# Side-chain swaps in a minibinder against a putative transcriptional regulator

The binder covers a largely helical surface on a putative transcriptional regulator from Pseudomonadota. This surface takes in the N-terminal helix, a short stretch near the middle of the sequence and part of the long C-terminal helix.

Target sequence: MEIYDKVRIMREVNQWSQEDMAEKMGMSVTGYAKIERGQSNIHYDKLVQLAKIFNISLSDLISVDEKKPTWYFRENNTQNIQANYYATDEAILLELEKTKLVLDNAQDLIKIKDELISQKENEIKALKEIINLLKEKNI

Starting binder, 80 residues in three helices: SAAIQFLKAAIDYARRARSESKSPIVRRALQATIRVLKIFLQQEQQLLQQGGRSEEEEEAALRRLASIAYSRIFAVLDLQ

Folding the sequences together gives this model.
């Protein structure tokens, strides 16, 4: 995915118009529209502005996300393997993508639960401190 | 709250993208993305009921949530 596609998608996610985005960038609507079409070079200072507007890091904005499954390419390909591979490629790729989505969802849920656990632990710690303070005052 | 407004907008985008897609894989991926974003939204709404956060904590949360939402949407749209 090209960076100008990412910029367009992020604007659409926020439900902003190109006019809104041009105002946020301090530029003309025509100039901004050229950026989204890939018809204008994006200088470093514009990349920094974009990252700030979208609330992401510059590295996230320009990062390349490559998720290539390598487990099925460990062996040397031959004509026989290649022919069988074509016969099942679509079904295998579909099943791999489903498995990846399930794994990604599970990993995100684990991260969410870990954050909730940490939040609850902090709440318990704060409540224990209040209880200890109240005990000291009442004794 | 900026985080709640962003999450609502991202969910609406993902729902529209899902309804417009003819790819079963993309549709399932967007449904999974919507589920994750809804969980984040529920957590942010609960935090708001509990009195919210400082401005500095809100900015950090928005940055984290935006990074997650955008990366998930980009990954799904790359399946096309």
């Amino acid at each position: 995915m090209e960076i100008y596609d990412k910029v367009r998608i992020m604007r659409e996610v926020n439900q902003w118009s190109q006019e809104d985005m041009a105002e946020k960038m301090g530029m003309s609507v025509t100039g901004y529209a050229k950026i989204e079409r890939g018809q204008s070079n994006i200088h470093y200072d514009k990349l920094v502005q974009l990252a700030k507007i979208f609330n992401i890091s510059l590295s996230d904005l320009i990062s390349v996300d490559e998720k290539k499954p390598t487990w099925y390419f460990r062996e040397n390909n031959t004509q026989n393997i290649q022919a069988n591979y074509y016969a099942t490629d679509e079904a295998i790729l579909l099943e791999l993508e489903k498995t990846k989505l399930v794994l990604d969802n599970a990993q995100d849920l684990i991260k969410i639960k870990d954050e909730l656990i940490s939040q609850k632990e902090n709440e318990i710690k704060a409540l224990k401190e209040i209880i200890n303070l109240l005990k000291e005052k009442n004794i | 709250s900026a985080a709640i407004q962003f999450l609502k907008a991202a969910i609406d985008y993902a729902r529209r993208a899902r309804s417009e897609s003819k790819s079963p894989i993309v549709r399932r991926a967007l449904q999974a993305t919507i589920r994750v974003l809804k969980i984040f939204l529920q957590q942010e709404q609960q935090l708001l009921q509990q009195g919210g956060r400082s401005e500095e904590e809100e900015e950090a949360a928005l940055r984290r949530l935006a990074s997650i939402a955008y990366s998930r949407i980009f990954a799904v749209l790359d399946l096309q």

All structures and binding effects described here are computed, not measured. Each round applies swaps to the reference, the best design so far. Swapped positions always belong to the binder.

## Round 1: I39L+R63W

I39, in helix 2, rests against target I112, while R63, in helix 3, grazes target N55. The pair brings a large predicted loss. The variant cannot be placed reliably on the target, so its contacts are unknown and neither swap can be singled out.

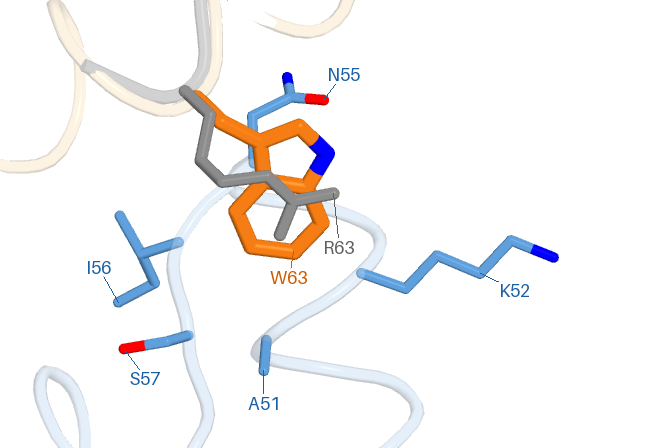
R63W overlaid on the earlier pose near target K52, N55 and I56, with the old side chain gray, the new one orange and target residues blue. Each close-up shows one of several predicted models, with close polar atoms joined by dashes; the discussion ignores those that don't recur across predictions.

## Round 2: L62A+D78E

Both positions lie in helix 3, with L62 against target N55 and D78 against target M1. The modelled interaction gets stronger, and this variant becomes the reference.

A62 only brushes N55, while E78 keeps the M1 contact and adds a hydrogen bond to its backbone. The binder repositions, loosening F6 from target N14 and A9 from target Q15. Glutamate's extra reach may help, although the swaps are not separated here.

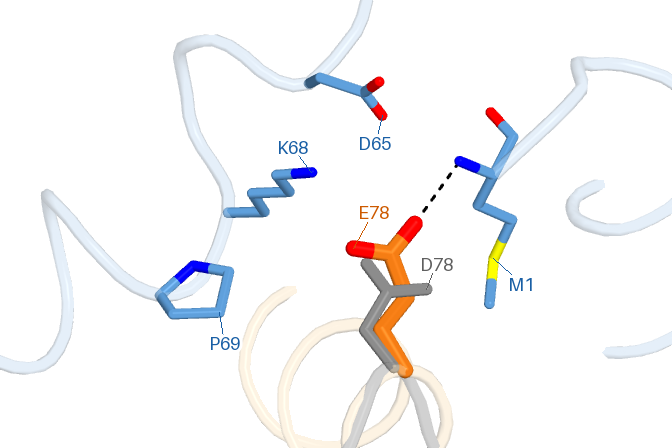
D78E near target M1, D65 and K68, with the old binder overlaid on the new pose.

## Round 3: A9R+A62L

A9, in helix 1, lightly touches target V13 and Q15, and A62 grazes target N55. The calculation shows no clear preference, so the reference stays. In an altered pose, R9 lies against target N14 and Q15, and both L62 and binder A66 meet N55. The added contact brings no net predicted benefit.

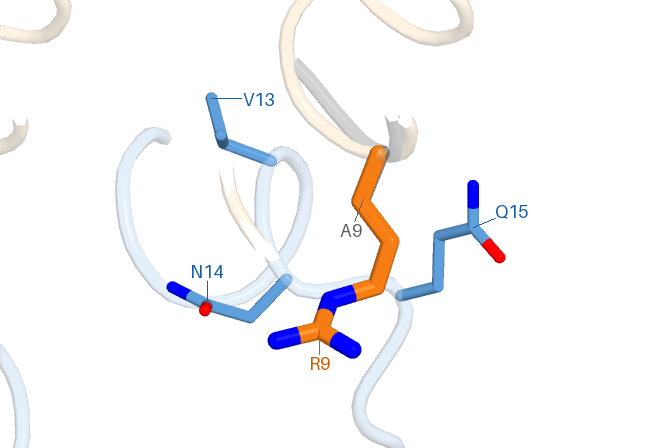
A9R beside target V13, N14 and Q15.

## Round 4: A66S

A66, in helix 3, skims target F54, N55 and I56. Predicted binding is essentially unchanged, and the swap is not kept. Serine skims the same residues despite some binder movement, suggesting room for a small hydroxyl but no useful partner for it.

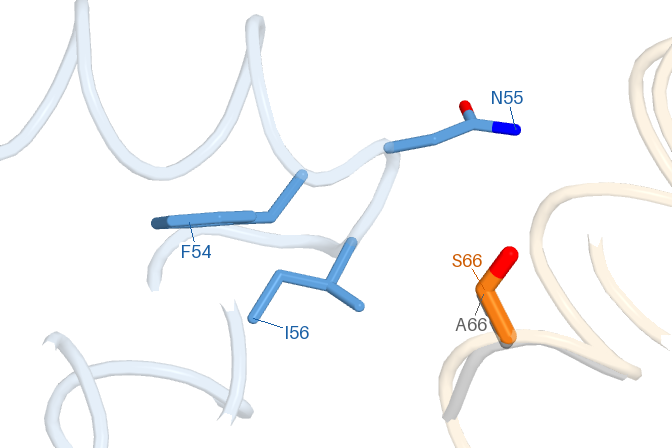
A66S beside target F54, N55 and I56.

## Round 5: V36F+F74V

V36, in helix 2, grazes target N105, and F74, in helix 3, nestles among target M1, K6, I9 and M10. This combination is strongly disfavored by the calculation.

As the binder moves, F36 reaches target L101, V102 and N105, and binder I73 meets target V13. V74 keeps K6 and I9 but loses M1 and M10. Valine probably underfills the space left by the ring, though F36 may share the cost.

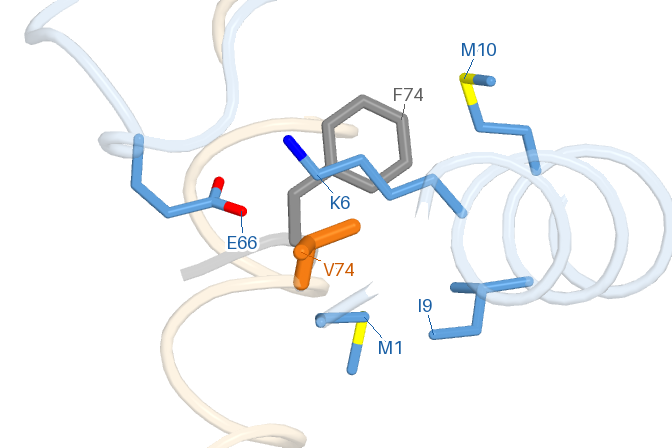
F74V among target M1, K6, I9 and M10.

## Round 6: F6Y+F74W

F6, in helix 1, brushes target V13 and N14, while F74 occupies its site at target M1, K6, I9 and M10. The modelled interaction gets much weaker.

In the resulting pose, Y6 meets target N55, and W74 adds target D60 to the old contacts. Binder Y13 gains contact with target I9 and a hydrogen bond to target E12. These additions do not explain the result, but the bulkier rings may force a poorer overall fit.

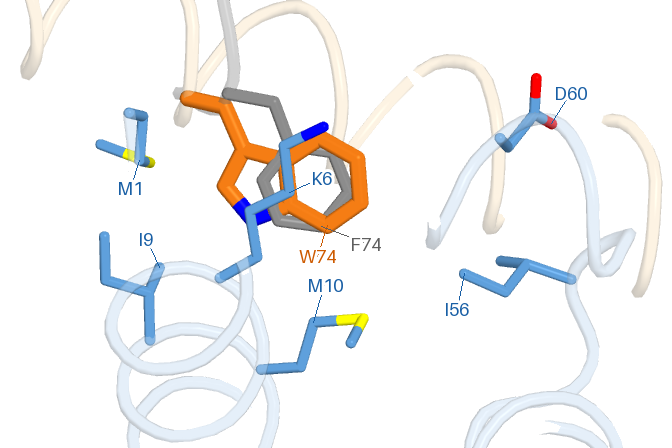
F74W near target M1, K6, I9, M10 and D60.

## Round 7: L65Y

L65, in helix 3, has no persistent target contact. There is neither a clear predicted gain nor a loss, and the reference stands. Tyrosine also finds no steady partner, which may explain its small effect, although a change in pose brings binder L79 against target L101.

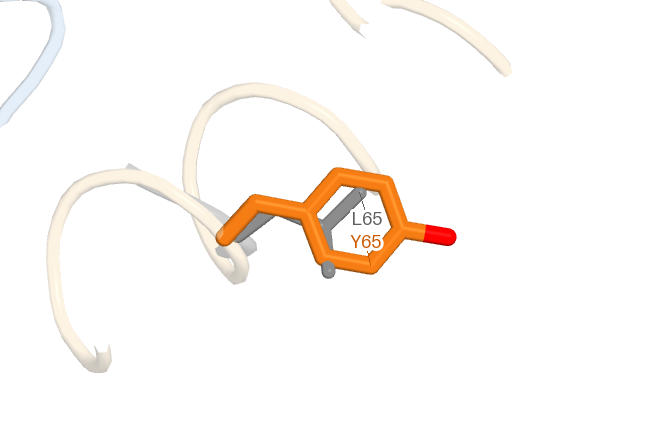
L65Y, with no target residue close enough to be drawn.

## Round 8: A10Q

A10, in helix 1, just reaches target V13. A large predicted loss follows, and the variant has no dependable docking arrangement. A longer, polar side chain plausibly crowds this spot beside V13 or disturbs the binder's own helix packing.

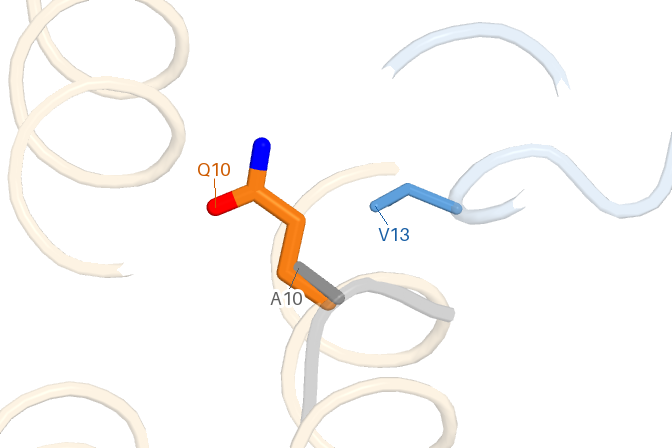
A10Q next to target V13.

## Round 9: L77Q

L77, in helix 3, makes a hydrophobic contact with target I9. The calculation strongly disfavors the swap and leaves the binder's placement uncertain. Glutamine is similar in size to leucine, so the likelier problem is setting a polar amide against a nonpolar surface.

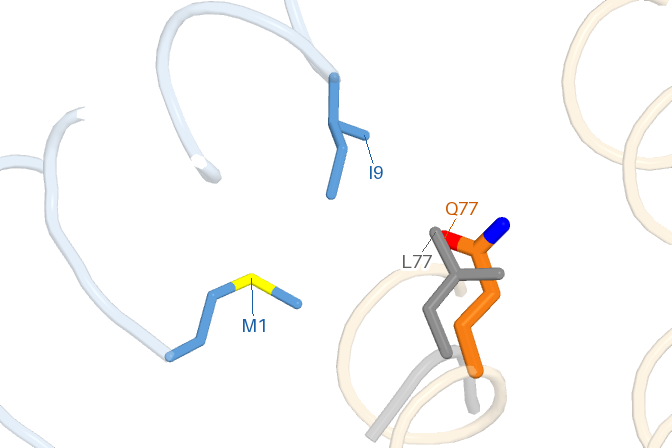
L77Q overlaid on the earlier pose near target M1 and I9.

## Round 10: L65F+R72L

In helix 3, L65 lacks a steady partner and R72 only grazes target N105 in the current reference. The modelled interaction holds about level, and neither swap is kept. Although the binder moves, F65 stays unengaged and L72 still grazes N105. The arginine's charge appears dispensable in this setting.

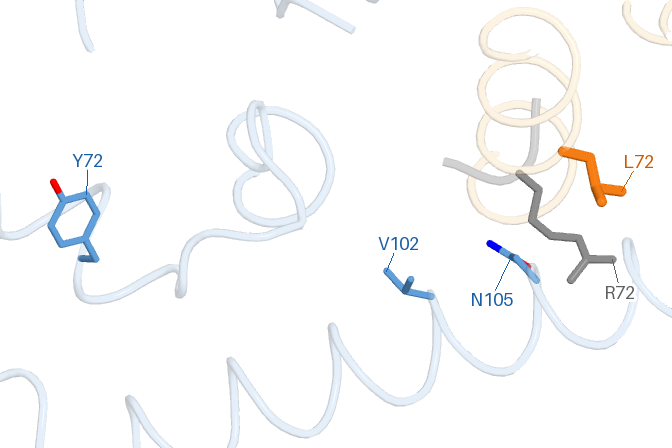
R72L near target Y72, V102 and N105.

## Round 11: V36A+E78N

V36 lightly touches target N105, while E78 lies against target M1 and hydrogen-bonds to its backbone. The result is a predicted loss. The binder resettles with A36 out of steady contact and N78 touching M1 without the hydrogen bond. Losing that bond is a plausible cause, but trimming V36 may also matter.

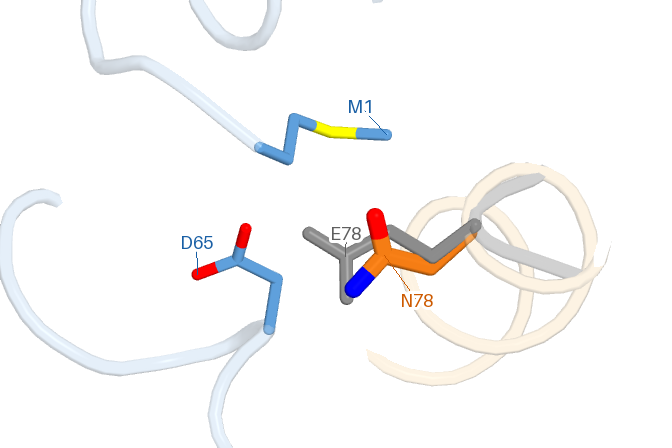
E78N near target M1 and D65.

## Round 12: I39A

I39, in helix 2, has no lasting target contact in the current reference. The swap is favored by the calculation and joins L62A+D78E in the new reference.

A39 only brushes target L101, hardly enough to explain the gain. Removing bulk may let helix 2 settle better against the target's long helix, where binder V36 now rests on L101 and N105.

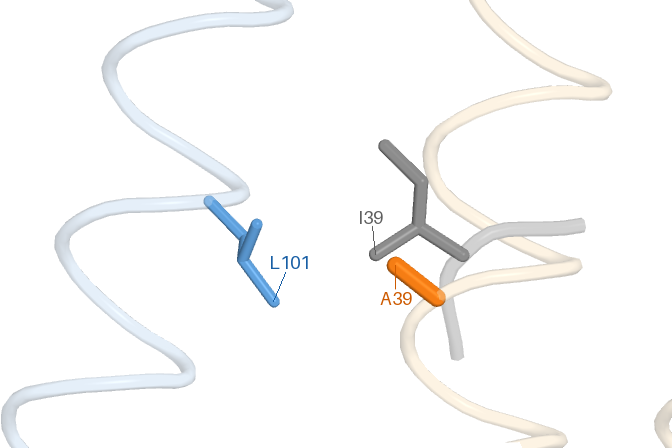
I39A near target L101.

## Round 13: P24E+E58D

Neither P24, in helix 2, nor E58, in helix 3, touches the target consistently. The modelled interaction becomes far weaker.

Both new residues also lack steady contacts. In a changed pose, binder F6 meets target N14, A9 meets target Q15, and R72 forms a salt bridge with target D108. The contacts leave the loss unexplained. The cause could be internal, since proline often suits a helix's first turn and aspartate supports helices less well than glutamate.

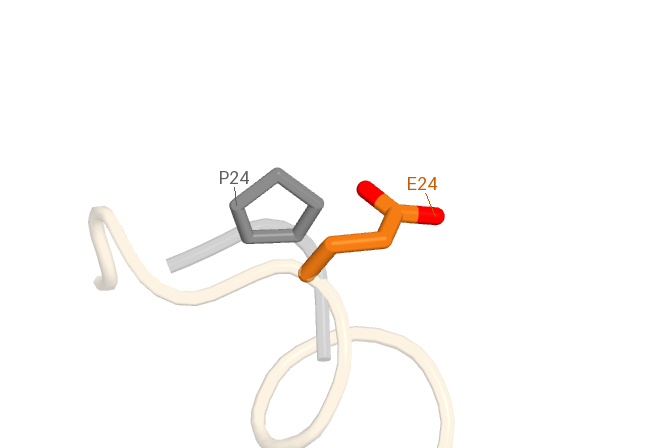
P24E, with no target residue close enough to be drawn.

## Round 14: V36S+E78L

V36 now lies against target L101 and N105, and E78 retains its hydrogen bond to the target M1 backbone. Together the swaps give a large predicted loss.

S36 loses steady contact, and L78 touches M1 but has no side-chain group able to hydrogen-bond. The binder moves, bringing F6 against target N14. As in round 11, a nonpolar contact and a polar bond are at stake together, so their costs cannot be separated.

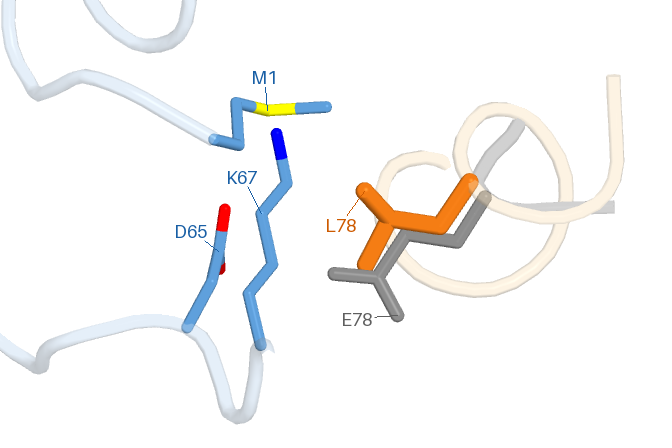
E78L near target M1, D65 and K67.

## Round 15: A62L

A62 makes only glancing contact with target N55. With leucine restored, the modelled interaction gets weaker.

The binder reseats, with L62 and A66 against N55 and F6 against target N14. Leucine may draw it into a less favorable position. This supports a contribution from L62A in round 2, although the neutral result of round 3 suggests that the cost depends on the other residues present.

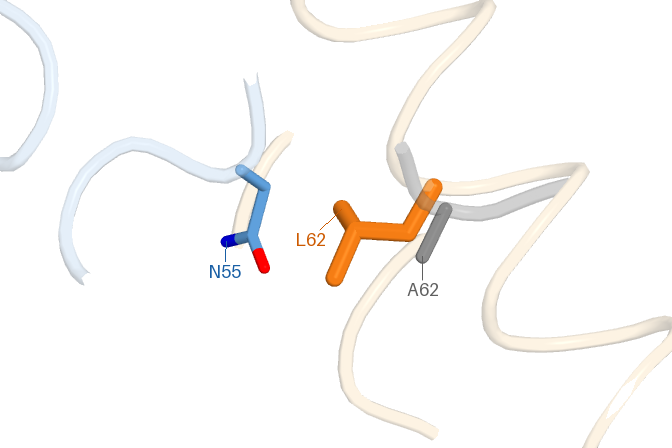
A62L beside target N55.

## Round 16: V76A

V76, in helix 3, grazes target L109. Predicted binding stays much the same, as does the choice of reference. A76 has no steady partner, and a change in pose brings binder Y13 against target I9. The L109 contact seems to contribute little.

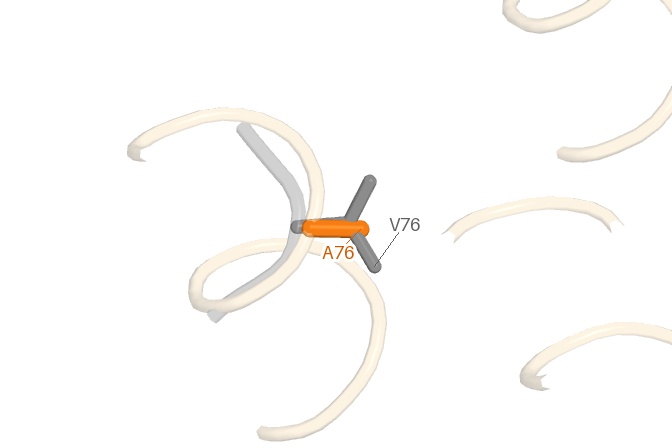
V76A, with no target residue close enough to be drawn.

## Round 17: A9R+R35E

A9 brushes target V13 and Q15, while R35, in helix 2, has no persistent partner. The calculation rates the variant about equal to the reference, and it is not adopted.

R9 contacts target N14 and Q15, hydrogen-bonding to N14, and E35 grazes target L109. With the binder repositioned, I25 meets target K98, F40 meets target I112, and Q43 hydrogen-bonds to target E115. As in round 3, extra contacts do not yield a predicted gain.

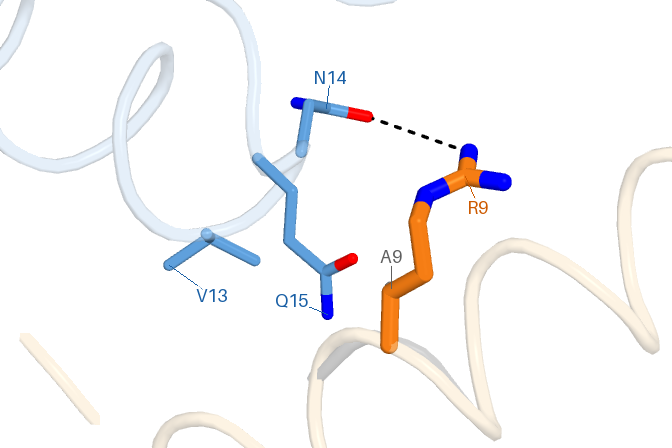
A9R near target V13, N14 and Q15.

## The resulting design

The best design is the round 12 variant, carrying I39A+L62A+D78E. It shows a large predicted gain over the start, and its interface is modelled with confidence.

Final sequence: SAAIQFLKAAIDYARRARSESKSPIVRRALQATIRVLKAFLQQEQQLLQQGGRSEEEEEAAARRLASIAYSRIFAVLELQ

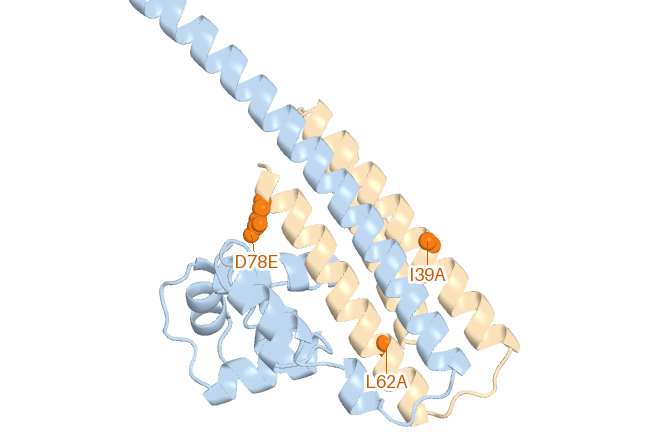
The whole final complex, with the target pale blue, the binder pale orange and side chains that differ from the start as orange spheres.

## What this target wants from a binder

The predictions favor a hydrophobic face on binder helix 3 that fits the target's N-terminal helix. L77 covers target I9, and F74 fits among target M1, K6, I9 and M10. Both smaller and larger residues at 74 are disfavored, though each is tested alongside another swap. At 78, the favored designs have a glutamate that reaches the target M1 backbone.

Binder Y70 lies against target M10, V13, F54 and I56 and hydrogen-bonds to N14, while binder S67 hydrogen-bonds to target D60. Both appear in the starting and final interfaces, but neither is tested by a swap.

Along the target's long helix, the final model places binder V36, F40 and I68 around target L101 and V102, and binder I25 and A29 against target L116 and I112, respectively. Contacts here vary between models and are less certain guides.

The calculation favors alanine at binder positions 10, 39 and 62, and is largely indifferent to the swaps tried at 9, 35, 65, 66, 72 and 76. It argues against a polar residue at 77, against trimming V36 while giving up the E78 bond, and against P24E+E58D despite that pair's lack of target contact. Bulk added merely to touch more of the target brings no predicted gain in these rounds.